# Fitting a minibinder to a PEP-utilising enzyme domain

How do you hold on to a surface that keeps changing its chemistry? At this site, greasy side chains sit beside charges of both signs and stretches of exposed backbone, and a binder has to cover the grease while giving the polar groups suitable company. Our target is a PEP-utilising enzyme C-terminal domain-containing protein from Gammaproteobacteria, and our binder has 89 residues. Every structure and outcome here is a computed prediction, untested by experiment.

Here is the target: MILRPGESVLREFERLQLVEQTLRGELASLRDLPATTTDGERVQLLANTGLLADISPGLANGAEGIGLYRTEMPFMISETFPSEEEQLHTYSQVLAAYRGRPVYMRTLDIGGDKPLPYFPIHEENPALGWRGIRFCLDNSSLLMTQLRAMLRAAGSGEELHILLPMVSNTGEIDAFQGLLGDALEQLAGEHVTVRRPRIGIMVEVPAAISLLPAWAGKLDFISIGSNDLSQYLLALDRNNPRVAGAYDHIHPAVLHEIARIAATAKRMQLPLSLCGEMASDPAAVVFLLGTGVRTLSMSASKLPRIKWLLRSISAAEAEQLAQQALELDNVAAIRQLLEGALQQRGLGRLLGIE

And here is the starting binder: MKKKEFVVFKDKKGKEQVYLVEFDDSVSEENAEIVSELILEVLFKVYNDDKSEGKVREKLEKLGEKLARMFGYELEVDLDELKIFVRKL

Computed backbone of the complex, before any changes:
């Protein structure tokens, strides 16, 4: 028996597809072009993914790699914790599809506000709770299994980057490096040839911002997790509808901390990316470009539109707008500034204002 | 902030299948994306195994049980309209 869409669903989908095709036709020629500003600054555009079904859309839309592979997604659909072999199979497929392009795999970011169905966690403040690296270090056999699978999948030839979520202190980095060393030693003893991966953290706990300079030599890169960073800077639980309306990643305090992170990373010569919803908000992208961020990761569907934006603005213009935005004290004024700049350049369709 | 997501995939015969997923204001934008991806994976697997309508409902109901444990979400399935409603209990 073949299931059919409802008549209203089919009509709505067809209507949206016609609207999208008009814009998509204008963007299709950009897929293979670099995201280079009008004054020659190159921005790397990466995809966020969590499932194998997302691989083709990312590549079809011109993804230059995976900036955030959310490894918890396969865990959520499993009946139990996936075995090392099951994880190896999944990670091998991801790396093979993106061969020659960077892939950033985040270690499990489960717990508190993202529990697994077969490992429930109940706590009063889940967003502040047992999640991310805290969960993984307390369950180090799970982390070891995941590390071994990632290393085996990359083998001696694949470029692998490992991201640590929710890092708030030096001890978490040191403990992870110890476990990584153990995994490498185990695999060498098993005669499995693997390449040491590049290691970085998500900058999403505000404490990490202050500690970045102390971590020189411990990290190969950083990635701003703007969703959690904004949540913690504003003390707003995004899952609480009574306060979620006050959430905005373009808030002055968030912008100031983004600028601080970018400046710190530049001084440390530490590669920097950003992978939250901010990376595909056209107004926010102008600000990010202006602070010197040059690697963005986003949902595959957003890649063409952000490439169009980046190819239509100069980094010098974005820098001036970012400096002006940092002088403003409210979201509405900042959005008016940044969205107005996009409208003046004929980019209003990116905002959905027309 | 009511959200709508189309879940679109090709079955094993190459036919495009379309479901509409609707989220009420209790579901964050990030979680709506996660849930939509999970629904896609479940539907894609079911349609590629020569499944009947009974199997689609069964698999979506199992996903609903997982979503209730993970997020406290209720998943209501309307297979006549190919709509799925998601809200927090």

The binder's strands lie against the target's Val9, Glu12, Phe13 and Leu16. Its first helix crosses the target's Met73, Met76 and Ile77, and its second meets the target loop from Lys114 to Pro117. In each round we mutate the binder and compare it with the baseline, the best design so far.

## The fourth strand and the helical face

We begin with L82E. Against the baseline, this variant ties on predicted affinity. Leu82, on the binder's fourth strand, only grazes the target's Gly6 and Val9, and glutamate rests against Gly6. The position is probably exposed enough to take a charge. We keep leucine.

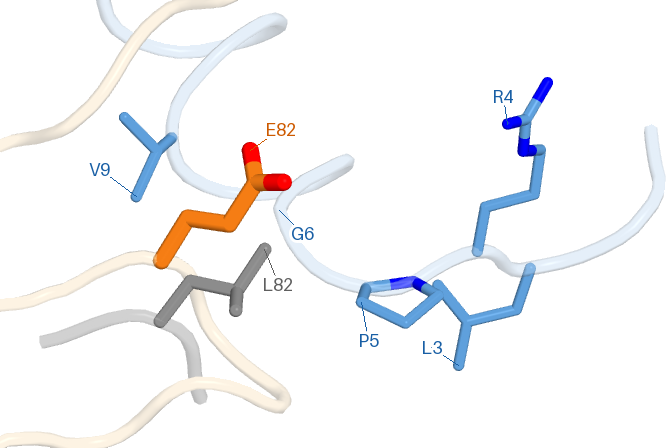
L82E near the target's Gly6 and Val9, with the old side chain gray, the new one orange and target residues blue. Only one of the repeated predictions is pictured each time, with dashes for its possible hydrogen bonds; the text counts only contacts that most of the models share.

Next come L38A and M70T, which together seem to diminish predicted affinity. In the baseline, the binder's Leu38 covers the target's Met73, Met76 and Ile77, while its Met70 lies against the target's Met76, Pro115, Leu116 and Pro117. The variant has no reliable pose, so its contacts are unknown. Shortening both side chains plausibly hollows out a hydrophobic core, but we cannot divide the blame. Both stay as they were.

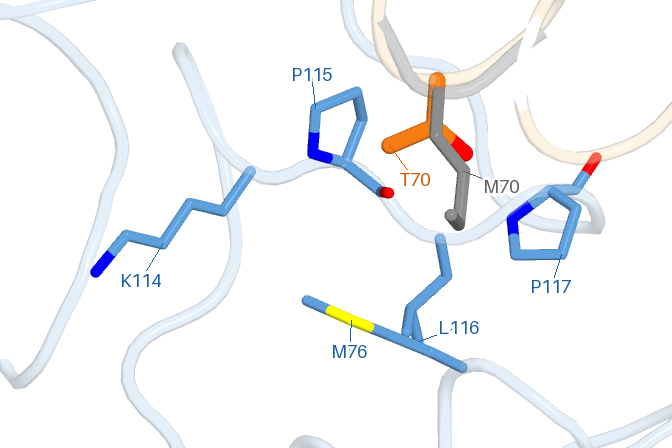
M70T, laid onto the earlier design's pose, with the target's Met76 and Lys114 through Pro117.

Now we assess R69K, and the binder is predicted to perform like the baseline. Arg69, on the binder's second helix, rests on the target's Pro117 and hydrogen-bonds to its backbone. Lysine keeps the packing and loses the bond, which suggests that bond is worth little. Arginine remains.

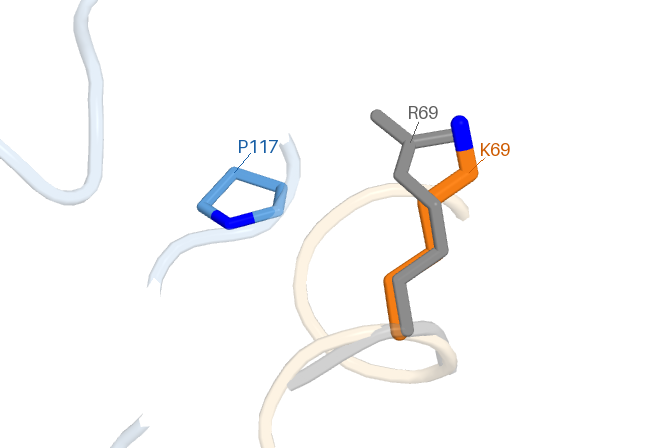
R69K beside the target's Pro117.

With K66L and F71R together, the modelled interface binds worse. The binder's Lys66 normally hydrogen-bonds to the backbone of the target's Ile77, pairs with its Glu79 and touches its Pro117. The binder's Phe71 leans on the target's Lys114. Again no trustworthy pose emerges. Leucine cannot make those polar bonds, and arginine would bring positive charge toward a lysine, so either could be responsible. Neither is kept.

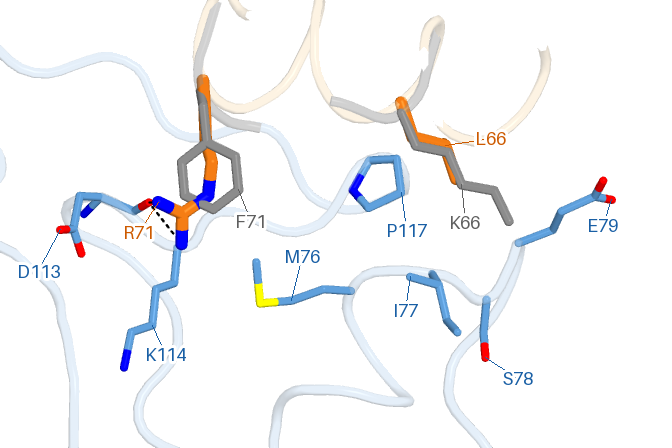
K66L and F71R with the target's Met76 through Glu79, Asp113, Lys114 and Pro117.

## The strands and connecting loops

K83Q is worth a look, because it doesn't move predicted binding. Lysine and glutamine both lie against the target's Val9, presumably through their carbon stems, so the charge appears dispensable. Elsewhere, the binder's Glu41 slips off the target's Ile77 at no evident cost. Lysine stays.

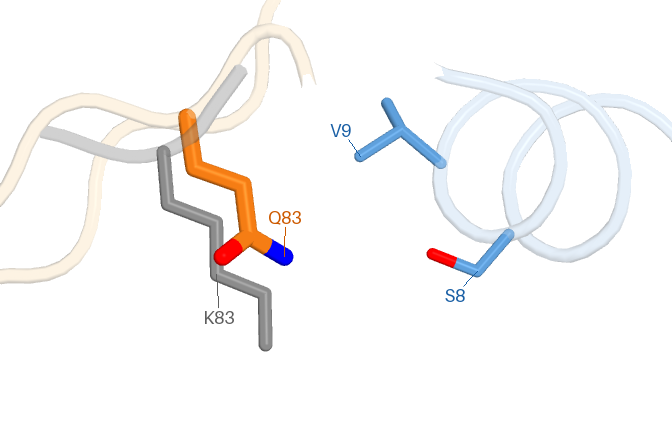
K83Q beside the target's Ser8 and Val9.

We try E53L, and binding holds steady, per the model. Neither side chain at this binder loop position makes lasting contact with the target, so the added hydrophobic surface likely has nothing to bury itself against. We move on without it.

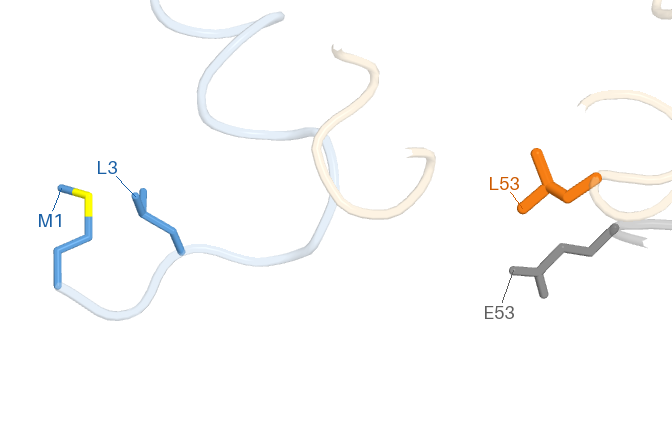
E53L with the target's Met1 and Leu3.

Then D25P: against the baseline, predicted affinity is a tie. The binder's Asp25 just brushes the target's Pro241, and proline has no stable contact. Proline restricts a backbone, but any stiffening of this loop brings no visible benefit. Our baseline is still the starting design.

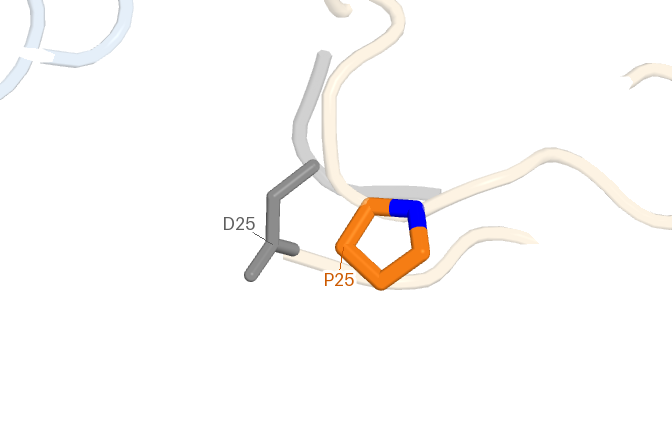
D25P, with no target residue near enough to draw.

## The first helix and the strand edges

K3R and L40K arrive together, and they seem to enhance predicted affinity. At binder position 3, neither lysine nor arginine stays in touch with the target. At position 40, leucine hardly reaches the target's Ala53, whereas lysine lays its stem along Leu51 and Ala53 and forms a salt bridge with Asp54. A carbon chain ending in a positive charge suits such a mixed patch, so Lys40 is the likelier contributor, though it is never tested alone.

The surroundings shift too. The binder's Glu37 gains the target's Leu51, and its Phe71 gains the target's Pro115. Binder Glu29 leaves the like-charged target Glu277, although binder Glu30 approaches target Asp113. The binder's Asn31 loses its hydrogen bond to the target's Asn239, and its Ile34 comes off the target's Met73. Both mutations enter the baseline.

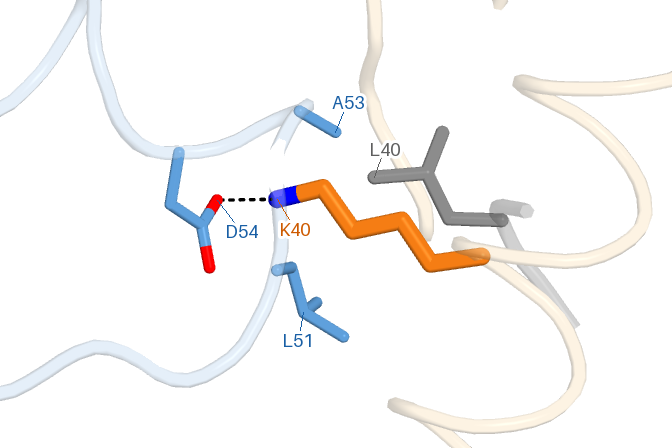
L40K beside the target's Leu51, Ala53 and Asp54.

We assess L82E on this new background, and the binder is expected to perform like the baseline. Both side chains pack against the target's Gly6. The binder's Glu41 picks up the target's Leu52 and the backbone of Ala53, while its Glu37 lets go of the target's Met73, with no net effect. Leucine stays again.

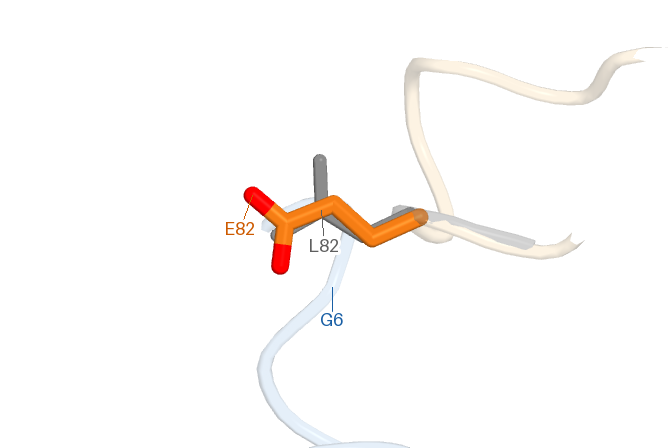
L82E next to the target's Gly6.

For the E16Q variant, the modelled interface binds no differently. On the binder's second strand, glutamate and glutamine both merely skim the target's Phe13, so there is apparently no charge interaction to gain or lose. The contact between binder Glu37 and target Met73 drops out here too. We retain glutamate.

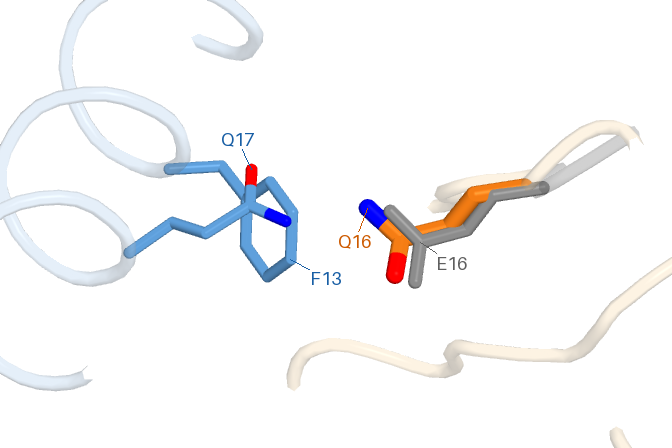
E16Q near the target's Phe13 and Gln17.

## Facing the target's loops

N31K is worth a look, because it improves predicted binding. In the baseline, Asn31 on the binder's first helix scarcely meets the target's Asn239. Lysine hydrogen-bonds to it and also packs against the target's Asp113. Extra reach probably helps, and a positive charge may ease the crowding of target Asp113 and binder Glu30, although no salt bridge appears. The binder's Lys66 meanwhile loses its bond to the backbone of the target's Ile77. We carry Lys31 forward.

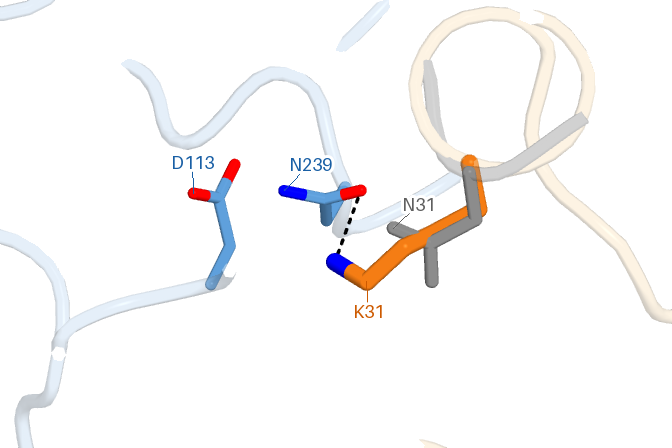
N31K with the target's Asp113 and Asn239.

We try M70F, and binding drops sharply, per the model. Methionine fits among the target's Met76, Pro115, Leu116 and Pro117, but phenylalanine keeps only Pro117. The binder's Lys66 regains its backbone bond, which does not rescue the variant. Both side chains are hydrophobic, so the likely issue is shape: a flexible chain can follow a recess that a rigid ring cannot. A need for slender reach would also fit the earlier loss involving threonine, though that round carried a second mutation. Methionine stays.

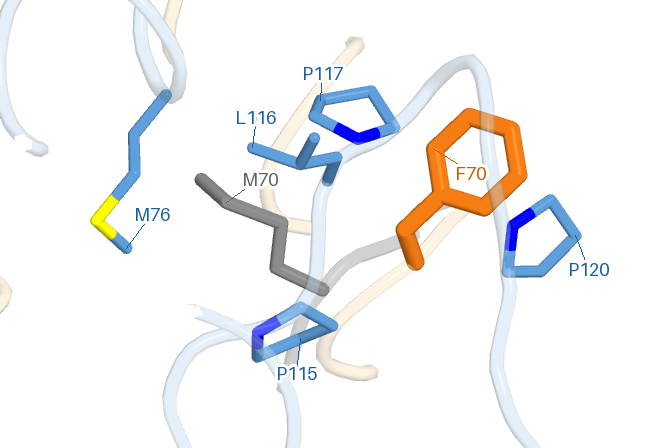
M70F with the target's Met76, Pro115, Leu116, Pro117 and Pro120.

Now K66N. Against the baseline, this variant wins on predicted affinity. Lysine packs on the target's Ile77 and Pro117 and forms a salt bridge with Glu79. Asparagine gives up that bridge, keeps Pro117, and hydrogen-bonds to the backbone of the target's Met76, Ile77 and Ser78. Separately, the binder's Lys45 comes off the target's Ile77.

Notice that a target helix ends here. Helix ends leave backbone groups without partners, and a short amide may satisfy them better than a long, mobile lysine. The leucine tried earlier, alongside F71R, could offer them no hydrogen bond at all. Asn66 joins the baseline.

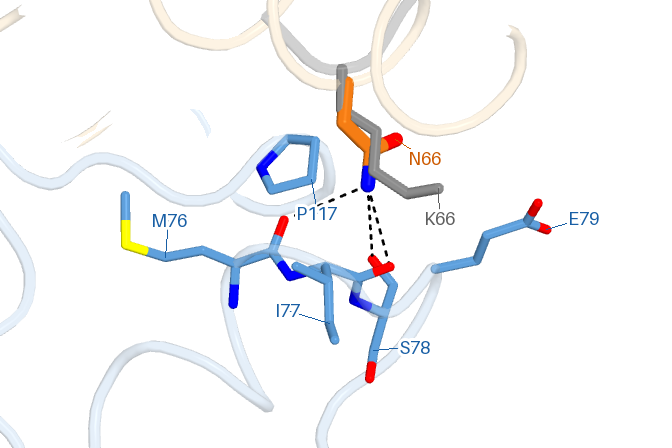
K66N with the target's Met76, Ile77, Ser78, Glu79 and Pro117.

Back at R69K, the mutation seems to leave predicted affinity intact. This time arginine and lysine both simply rest on the target's Pro117, so either long stem appears to serve. We keep arginine.

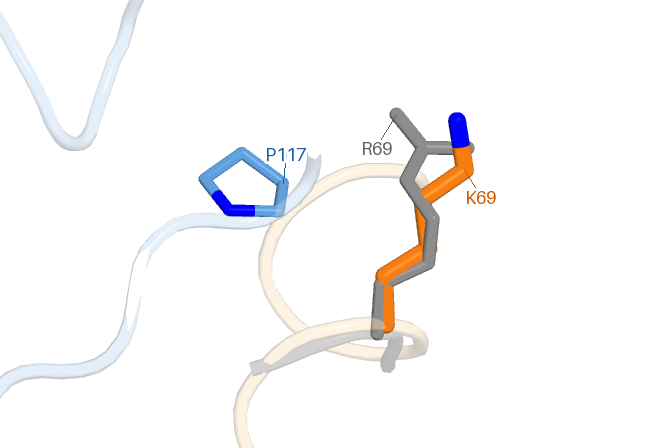
R69K against the target's Pro117.

We assess S28N, and the binder is predicted to match the baseline. Ser28, in a binder loop, packs on and hydrogen-bonds to the target's Asn239, which asparagine only grazes. The binder's Lys31 and Ile34 also lose hold of the target's Asp113 and Lys114 respectively, while binder Lys62 gains target Glu79. The contacts don't explain why these losses cost nothing. Serine remains.

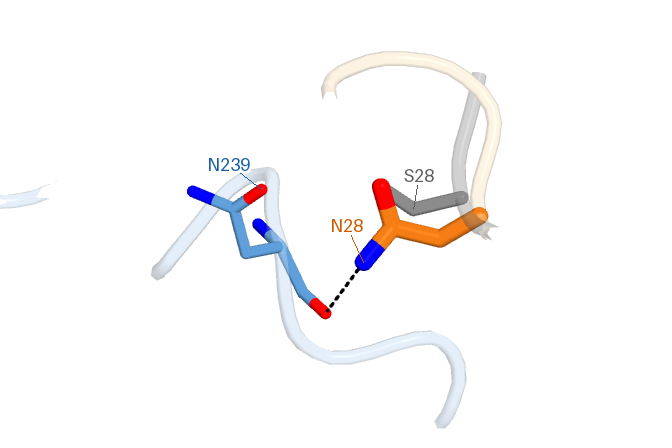
S28N beside the target's Asn239.

## The whole interface

The best design carries K3R, N31K, L40K and K66N. Its modelled interface is confident, and it is predicted to bind far better than the start.

Here is its sequence: MKRKEFVVFKDKKGKEQVYLVEFDDSVSEEKAEIVSELIKEVLFKVYNDDKSEGKVREKLEKLGENLARMFGYELEVDLDELKIFVRKL

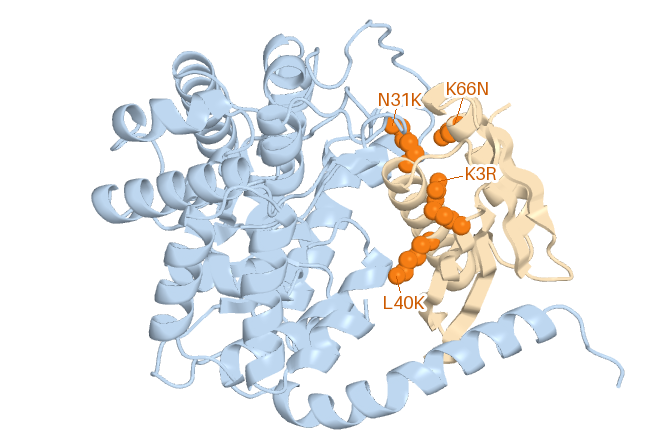
The final complex, with the target pale blue, the binder pale orange and the side chains that differ from the start as orange spheres.

So what does this target want? The predictions favor a hydrophobic centre, with the binder's Leu38, Met70 and Phe71 gathered around the target's Met76 and its neighbours, and a flexible methionine at 70. On the strands, the binder's Phe6, Val8, Val18 and Leu20 cover the target patch around Val9 and Phe13, though no round tests them.

Around that centre, the predictions favor polar side chains matched in length to their partners. That means a short amide at binder position 66 for the target's exposed backbone, a lysine at 31 reaching the target's Asp113 and Asn239, and probably a lysine at 40 for the target's Asp54. The binder's Lys4, Glu30, Glu37 and Lys62 add salt bridges to the target's Glu12, Arg238, Arg70 and Glu79, respectively.

They argue against an aromatic ring at binder position 70, against shrinking 38 and 70 together, and against pairing leucine at 66 with arginine at 71. The swaps tried at binder positions 16, 25, 28, 53, 69, 82 and 83 make little predicted difference. The model rewards keeping the hydrophobic fit intact and answering the polar groups around its rim.